Changing a nanobody against a SirA family protein

The target is a SirA family protein from Alphaproteobacteria, or possibly one domain of it: MAPDEEQFLDATSLKCPLPVLKAKKTLKMMQEGKTLRVISTDPGSVRDFTHFCETTGNKLIEAVEGDGIFTFRICKGVGV

The starting nanobody, numbered sequentially along its chain like the target: DVQLVESGGGLVQAGGSLRLSCAASGFTFSSYNMYWGRQAPGKGREWVSGILAKSGGTAYASSVKGRFTISRDNAKNTLYLQMNNLKPEDTALYYCVKLDGGGGLVFNFGGGGAYWGQGTQVTVSS

In silico complex, binder last:
């Protein structure tokens, strides 16, 4: 049984579309209402994660940029 | 063997400051991204901050940005978290994290694929 913990994806070595694809795979296995934290250094990830969350019903609850690092927090949507 | 030992926690009044340290051994510290996580009482573990090995760039959860500063001293194999303007909601067990392998992997902070220390308790009283 996996603990009820925030999942984390270090995508700083990846280029789009890989951060979103790995995040999608992870979210599929997560319980509804749990969160995934992603960090990326590819500026394309901002648009990718925004679009991904809008089209899939997962909630983008945090998006922060600083030092060339893009940090997202995504909540697994109901029924997704 | 990877070992991470956190220290510097304690009891502090709201508005106060603490500096956490994480002594690392058993791996080439300067080559790995390092992270801080925390676990509030009765809650799951969450990501707080990270510092990249390659660029030295830093990232923060929105709840701590502007108040916390992550840093590292590669000569001393030590990761730091300076916490200022502390709030009761910052009360948690704080631990440093090293991921097993390079980027592009997904880790459960409480599961396999990551190394973490036993943590250092921070308690912020109002």
């Amino acid at each position: 049984m996996a603990p009820d913990e925030e999942q984390f994806l270090d995508a700083t070595s990846l280029k789009c579309p890989l951060p979103v694809l790995k995040a999608k795979k992870t979210l599929k296995m997560m319980q509804e209402g749990k969160t995934l934290r992603v960090i990326s250094t590819d500026p394309g990830s901002v648009r990718d994660f925004t679009h991904f969350c809008e089209t899939t019903g997962n909630k983008l609850i945090e998006a922060v940029e600083g030092d060339g690092i893009f940090t997202f927090r995504i909540c697994k949507g109901v029924g997704v | 063997d990877v070992q991470l030992v956190e220290s510097g926690g304690g009891l502090v009044q709201a508005g106060g400051s603490l500096r956490l340290s994480c002594a690392a051994s058993g791996f080439t510290f300067s080559s790995y991204n390092m992270y801080w996580g925390r676990q509030a009482p009765g809650k799951g573990r969450e990501w707080v901050s990270g510092i990249l090995a390659k660029s030295g760039g830093t990232a923060y959860a929105s709840s701590v940005k502007g108040r916390f500063t992550i840093s590292r001293d590669n000569a001393k194999n030590t990761l730091y978290l300076q916490m200022n303007n502390l709030k009761p909601e910052d009360t948690a067990l704080y631990y440093c994290v090293k991921l097993d392998g390079g980027g592009g992997l997904v880790f459960n902070f409480g599961g396999g694929g990551a190394y973490w220390g036993q943590g250092t308790q921070v308690t912020v009283s109002s």

Every structure and outcome here comes from a prediction, and none from a laboratory measurement.

1. Q: The binder's Ala59, in CDR2, rests against the target's Ile69. What does A59M do? A: The mutant ranks worse than the starting design. Methionine reaches the target's Ile39 as well as Ile69, but the salt bridge from binder Glu46 to target Arg73 is lost, and nearby framework contacts thin out. The longer side chain may push the two surfaces out of register.

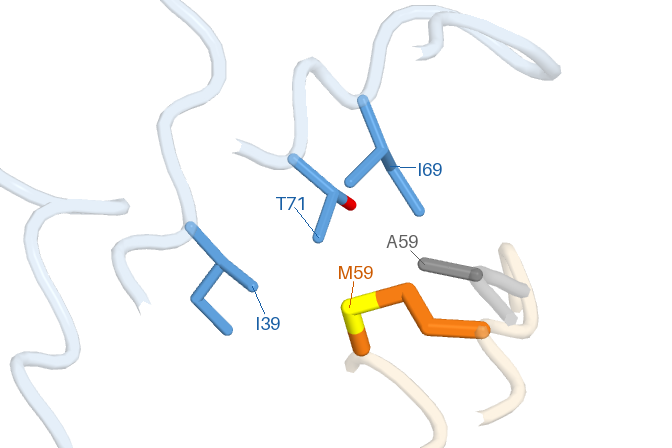
A59M beside the target's Ile39, Ile69 and Thr71, with the old side chain gray, the new one orange and target residues blue. Dashes in these pictures mark polar contacts in a single prediction; the description keeps to bonds found in a majority of the models.

2. Q: Leu52 in CDR2 lies against the target's Thr12 and Ile69, and Gly104 in CDR3 makes a backbone hydrogen bond with its Asp10. How does L52S+G104D fare? A: Predicted affinity falls sharply. Ser52 only grazes Ile69, while Asp104 trades the backbone bond for a salt bridge to the target's Lys22. Losing leucine's hydrophobic cover is a plausible cost, though the effects of the two changes cannot be separated.

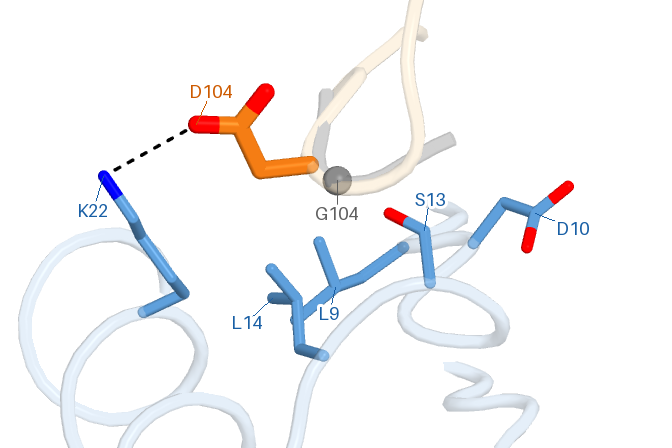
G104D with the target's Leu9, Asp10, Ser13, Leu14 and Lys22.

3. Q: Phe109 in CDR3 sits against the target's Phe8. Does the larger ring of F109W make a difference? A: The change is predicted to be harmless, with no clear gain. Tryptophan leaves Phe8 to lie against the target's Glu5 and hydrogen-bond to the backbone of Glu6. The new contacts may roughly repay the old.

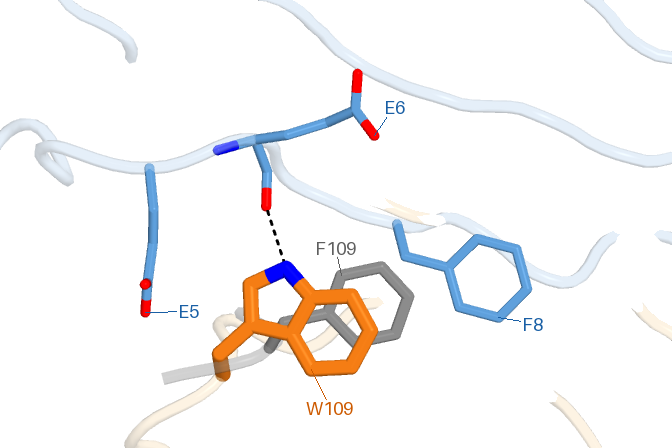
F109W near the target's Glu5, Glu6 and Phe8.

4. Q: Asn108 in CDR3 touches the target's Gln7, in an acidic stretch of chain. What follows from adding a positive charge with N108K? A: This mutant is expected to be a much weaker binder. Lysine still touches Gln7 and forms no salt bridge. The contacts are essentially the same and do not explain the drop.

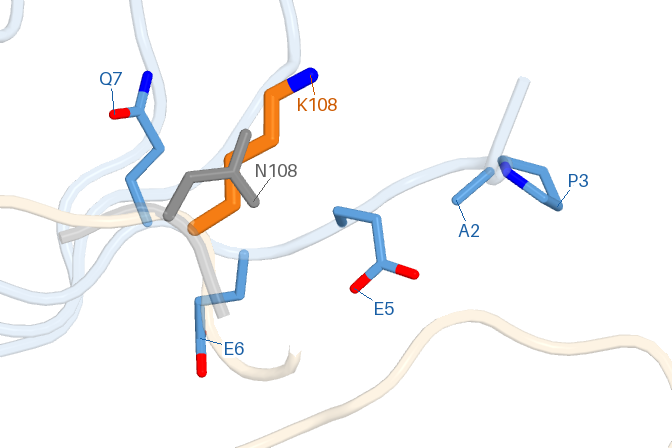
N108K with the target's Ala2, Pro3, Glu5, Glu6 and Gln7.

5. Q: Leu52 covers the target's Thr12 and Ile69, and Phe107 in CDR3 pairs its backbone with that of the target's Phe8. What comes of L52Q+F107W? A: The pair is predicted to be harmful. Gln52 keeps leucine's partners and adds a hydrogen bond to Thr12. Trp107 leans on Phe8 but loses the backbone pairing, and the binder's Glu46 loses its salt bridge. A polar group beside Ile69 or the disturbed backbone could each be responsible.

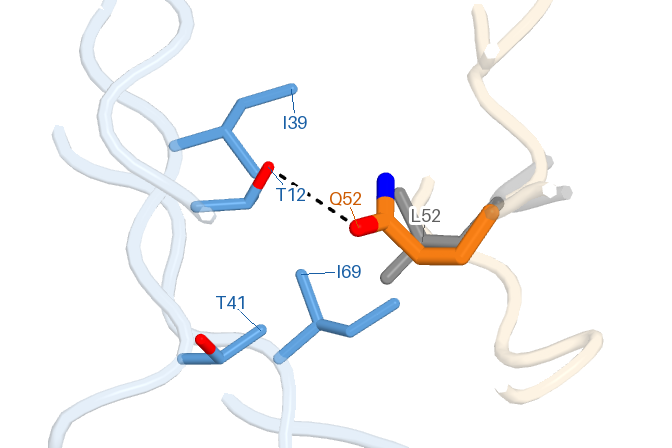
L52Q among the target's Thr12, Ile39, Thr41 and Ile69.

6. Q: F109I replaces the binder ring that meets the target's Phe8 with a branched aliphatic group. How does it rank? A: It ranks far worse, and the prediction finds no reliable placement for the binder. Since tryptophan is tolerated here, the position probably needs a broad aromatic face, and hydrophobicity alone is not enough.

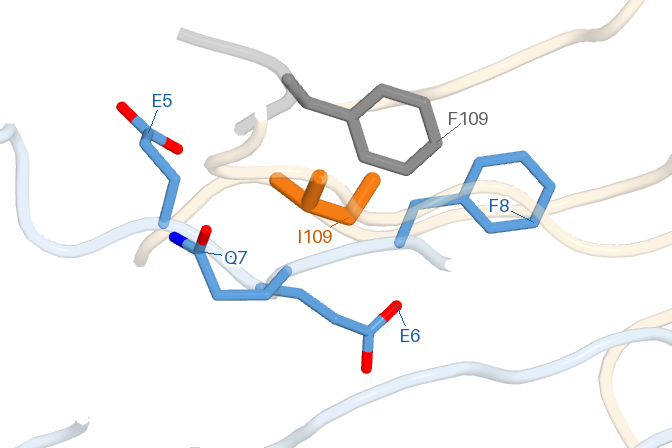
F109I laid onto the earlier design's pose, with the target's Glu5, Glu6, Gln7 and Phe8.

7. Q: Gly57 in CDR2 only brushes the target's Asp67 and Ile69. What happens with G57R? A: Predicted affinity falls steeply, and the binder's position on the target becomes uncertain. That leaves no trustworthy contacts to explain why arginine fares poorly in this sequence. The starting design remains the best design so far.

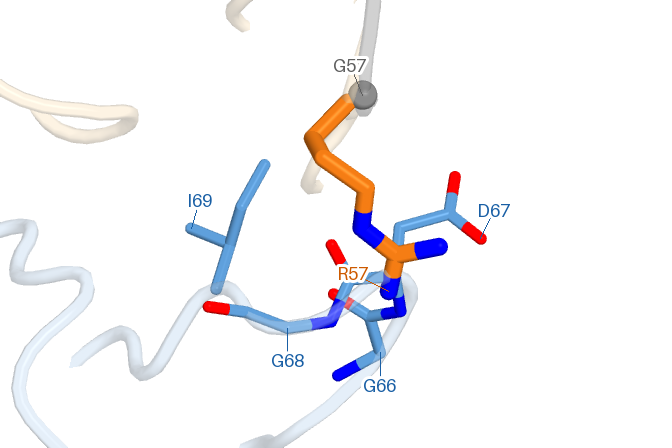
G57R laid onto the earlier design's pose, beside the target's Gly66, Asp67, Gly68 and Ile69.

8. Q: Asn33 in CDR1 hydrogen-bonds to the target's Asp10 and Thr12. What is the effect of N33R? A: The mutant is expected to be a weaker binder. Arginine forms a salt bridge with Asp10 and keeps a bond to Thr12, but binder Tyr35 loses target Ile39, and binder Trp47 loses its backbone bond to target Glu6. The long side chain seems to gain its charge pair at the expense of the surrounding fit.

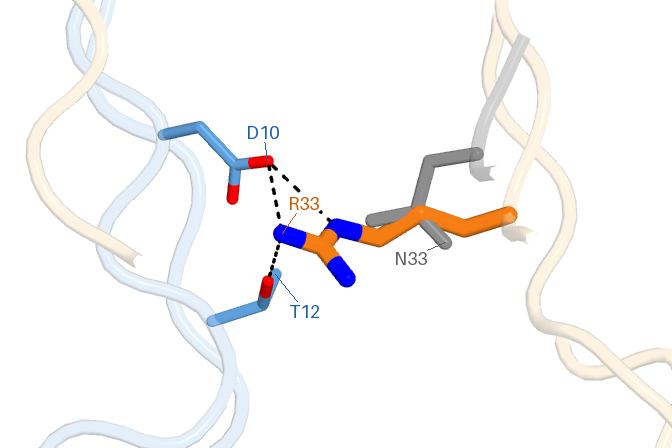
N33R facing the target's Asp10 and Thr12.

9. Q: A59Y puts an aromatic ring where the binder's alanine meets the target's Ile69. How does that compare with the best design so far? A: It ranks worse. Tyrosine leaves Ile69 for the target's Phe8, Ile39 and Thr71, while the binder's Asn33, Tyr35 and Leu99 each give up some contact. As with methionine, bulk at this position probably displaces its neighbours.

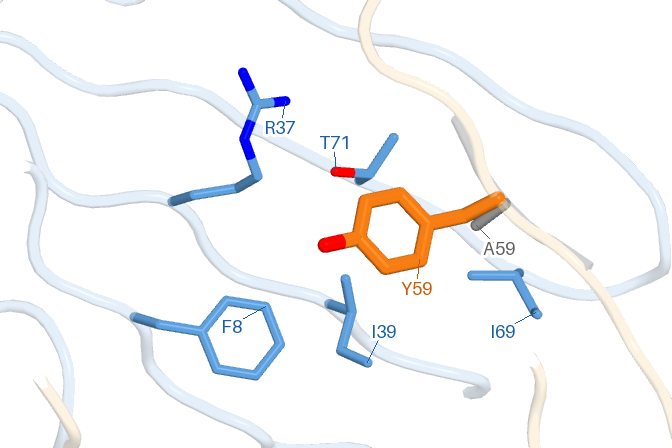
A59Y with the target's Phe8, Arg37, Ile39, Ile69 and Thr71.

10. Q: Tyr35 in CDR1 lies against the target's Phe8 and Ile39 and hydrogen-bonds to Asp10, while Ala59 touches Ile69. What does trimming both with Y35F+A59G do? A: Predicted affinity holds about level. Phe35 keeps the ring contacts without the hydrogen bond, and Gly59 makes only faint contact with Ile69. Unless the changes offset each other, the tyrosine hydroxyl and the alanine methyl both appear dispensable. Neither change is kept.

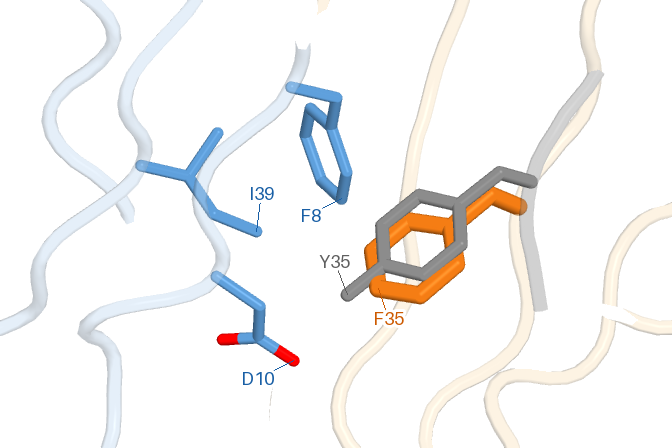
Y35F with the target's Phe8, Asp10 and Ile39.

11. Q: Thr58 in CDR2 hydrogen-bonds to the target's Asp67 through both side chain and backbone, and Gly103 in CDR3 skims its Asp10 and Ser13. Where does T58V+G103F land? A: It ranks about the same and is not carried forward. Val58 retains only the backbone bond, and Phe103 settles against Asp10 and Ser13. A small loss and a small gain may cancel, or neither may matter much.

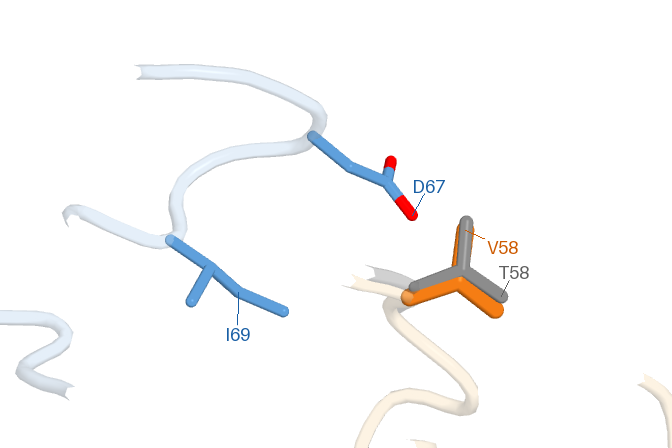
T58V beside the target's Asp67 and Ile69.

12. Q: In CDR3, Gly104 bonds to the backbone of the target's Asp10, and Leu105 lightly touches its Phe8, Leu9 and Asp10. What does G104E+L105Q bring? A: The mutant is expected to be a stronger binder and becomes the best design so far, so both changes carry forward. Glu104 loses the backbone bond and just brushes Asp10, Ser13 and Leu14, while Gln105 grazes Leu9 and Asp10. These contacts do not explain the gain. Polar residues may suit a partly exposed loop, but neither change can be credited alone.

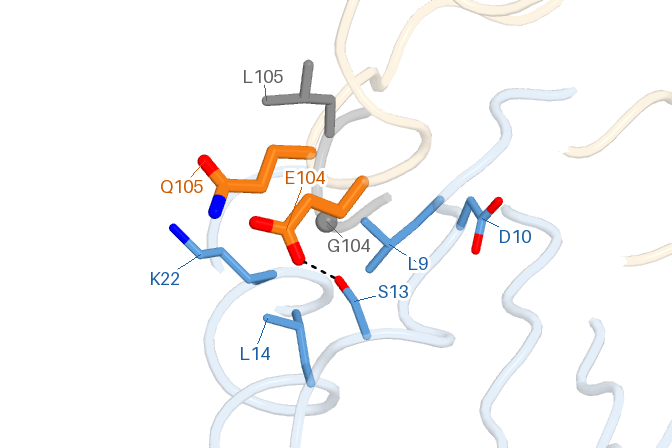
G104E and L105Q near the target's Leu9, Asp10, Ser13, Leu14 and Lys22.

13. Q: Gly56 in CDR2 has only slight contact with the target's Asp67. How does G56N fare in the updated design? A: The change is predicted to be harmful. Asparagine finds no lasting partner on the target, and the binder's Thr58 loses its backbone bond to Asp67. Glycine may allow a loop shape that holds that bond in place.

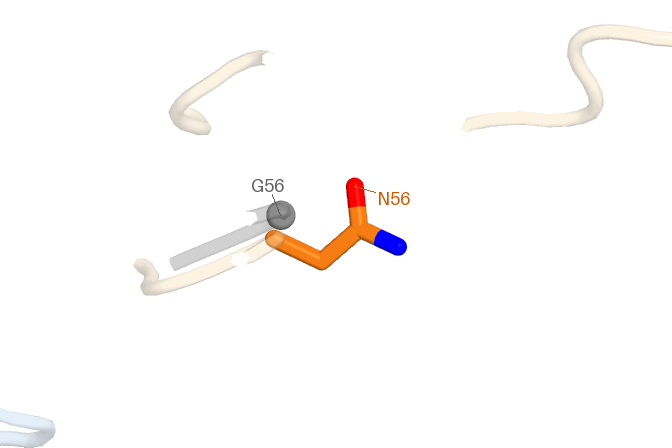
G56N, with no target residue close enough to be drawn.

14. Q: Gly57 still only brushes the target's Asp67 and Ile69. What does G57R do in the design carrying G104E+L105Q? A: Predicted affinity rises, and this mutant becomes the best design so far. Arginine lies against Asp67 and Ile69, where its long stem can cover hydrophobic surface and its charge may suit the acidic loop, although no salt bridge appears. The same change fares far worse in mutant 7, so its value seems to depend on the CDR3 sequence, for reasons the contacts do not reveal.

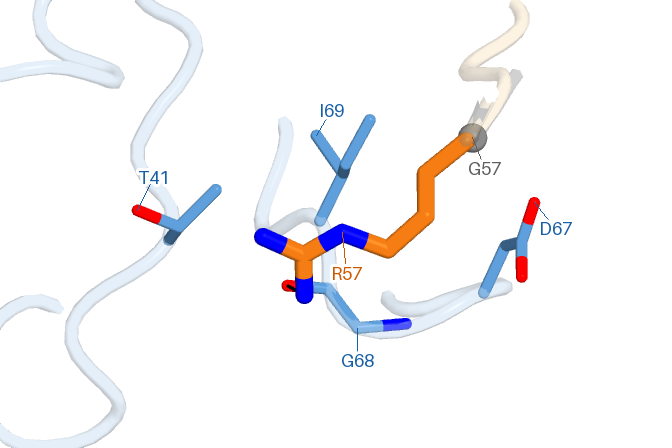
G57R with the target's Thr41, Asp67, Gly68 and Ile69.

15. Q: The binder's Asn108 touches the target's Gln7, and Phe109 meets its Phe8. What comes of enlarging both with N108Q+F109W? A: The pair is predicted to be harmless, but brings no advantage and is not kept. Gln108 adds the target's Pro3, and Trp109 contacts Glu6 along with Phe8. Preserving a neutral amide and an aromatic ring is probably why the extra size is tolerated.

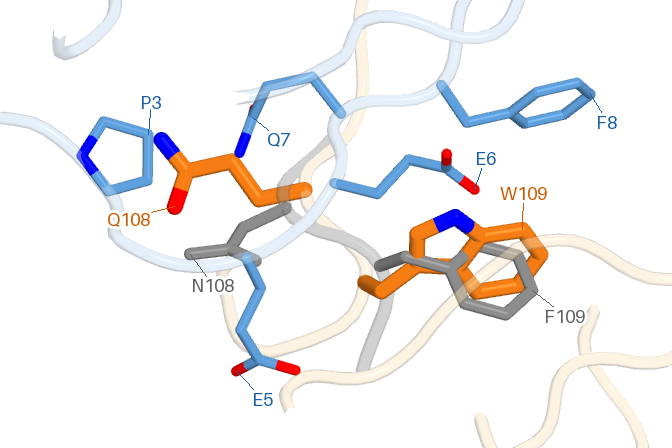
N108Q and F109W with the target's Pro3, Glu5, Glu6, Gln7 and Phe8.

16. Q: In the best design so far, Tyr35 lies against the target's Phe8 and Asp10 and hydrogen-bonds to the latter. What is the result of Y35L? A: The mutant is expected to be a far weaker binder, and no dependable complex emerges. Phenylalanine is tolerated in mutant 10, which suggests that leucine lacks the flat ring needed beside Phe8.

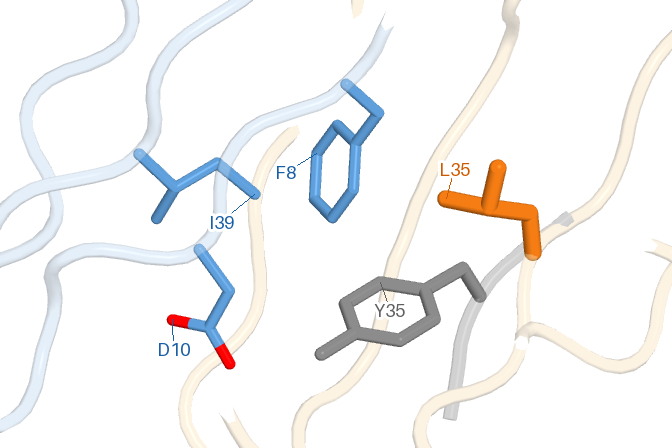
Y35L with the target's Phe8, Asp10 and Ile39.

17. Q: Y35A reduces the same binder side chain, the partner of the target's Phe8 and Asp10, to a methyl group. How does it do? A: It ranks far worse, again without a credible docking arrangement. Removing the ring probably leaves a gap in the middle of the interface.

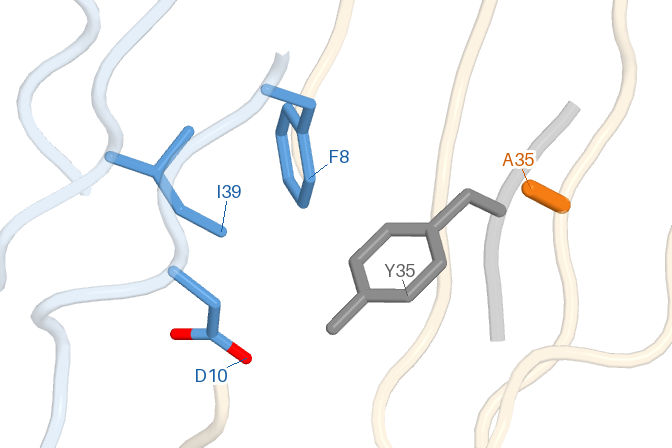
Y35A with the target's Phe8, Asp10 and Ile39.

18. Q: The binder's Tyr35 and Phe109 both touch the target's Phe8, and Tyr35 also bonds to Asp10. What happens with Y35R+F109Y? A: Predicted affinity falls a long way, and the binder cannot be placed with confidence. Losing the ring at 35 is the likelier cause, given the leucine and alanine results, but the effect of Tyr109 is not isolated.

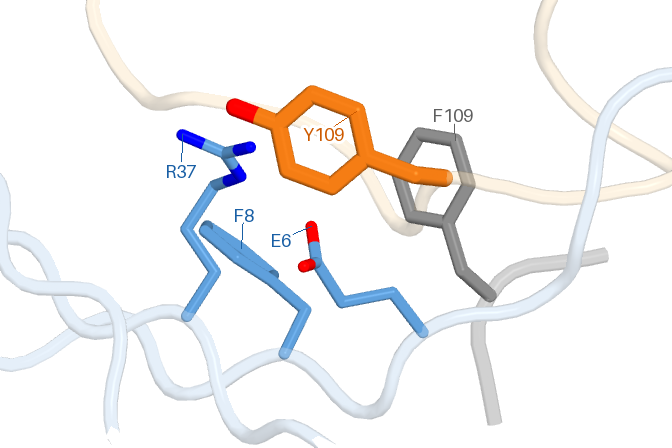
F109Y near the target's Glu6, Phe8 and Arg37.

The best design overall is mutant 14, carrying G57R+G104E+L105Q. It ranks far better than the start and has a confidently predicted interface: DVQLVESGGGLVQAGGSLRLSCAASGFTFSSYNMYWGRQAPGKGREWVSGILAKSGRTAYASSVKGRFTISRDNAKNTLYLQMNNLKPEDTALYYCVKLDGGGEQVFNFGGGGAYWGQGTQVTVSS

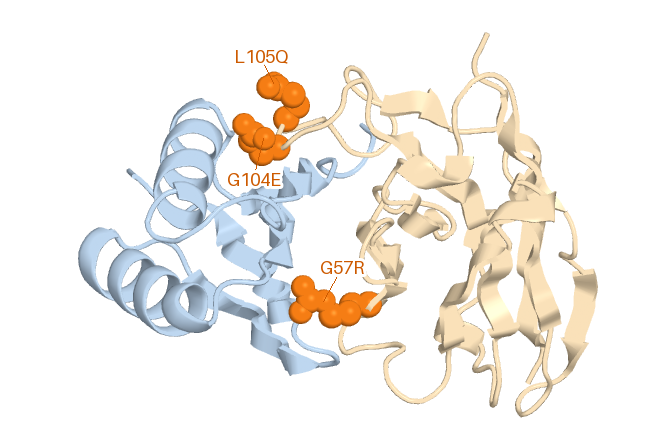
The whole final complex, with the target pale blue, the binder pale orange and side chains that differ from the start as orange spheres.

The predictions favor a binder that surrounds the target's Phe8 with aromatic rings. Binder position 35 wants tyrosine or phenylalanine, and 109 wants phenylalanine or tryptophan. Framework Trp47 also covers Phe8 and its neighbours, while Arg45, Glu46, Ser62 and Lys65 supply polar contacts, although none of these framework residues is varied here.

Around the target's Asp67 and Ile69, the favored binder has leucine at 52, glycine at 56 and a small residue at 59. Arginine at 57 is predicted to help in the presence of Glu104 and Gln105, a polar pair that is itself favored. Asparagine suits position 33, opposite the target's Asp10, and a neutral amide suits 108, beside its Gln7.

The changes to avoid are removing the ring at 35 or 109, adding bulk at 59, and placing arginine at 33 or lysine at 108. On this target, the predictions rarely reward a new contact or salt bridge that comes at the cost of the existing fit.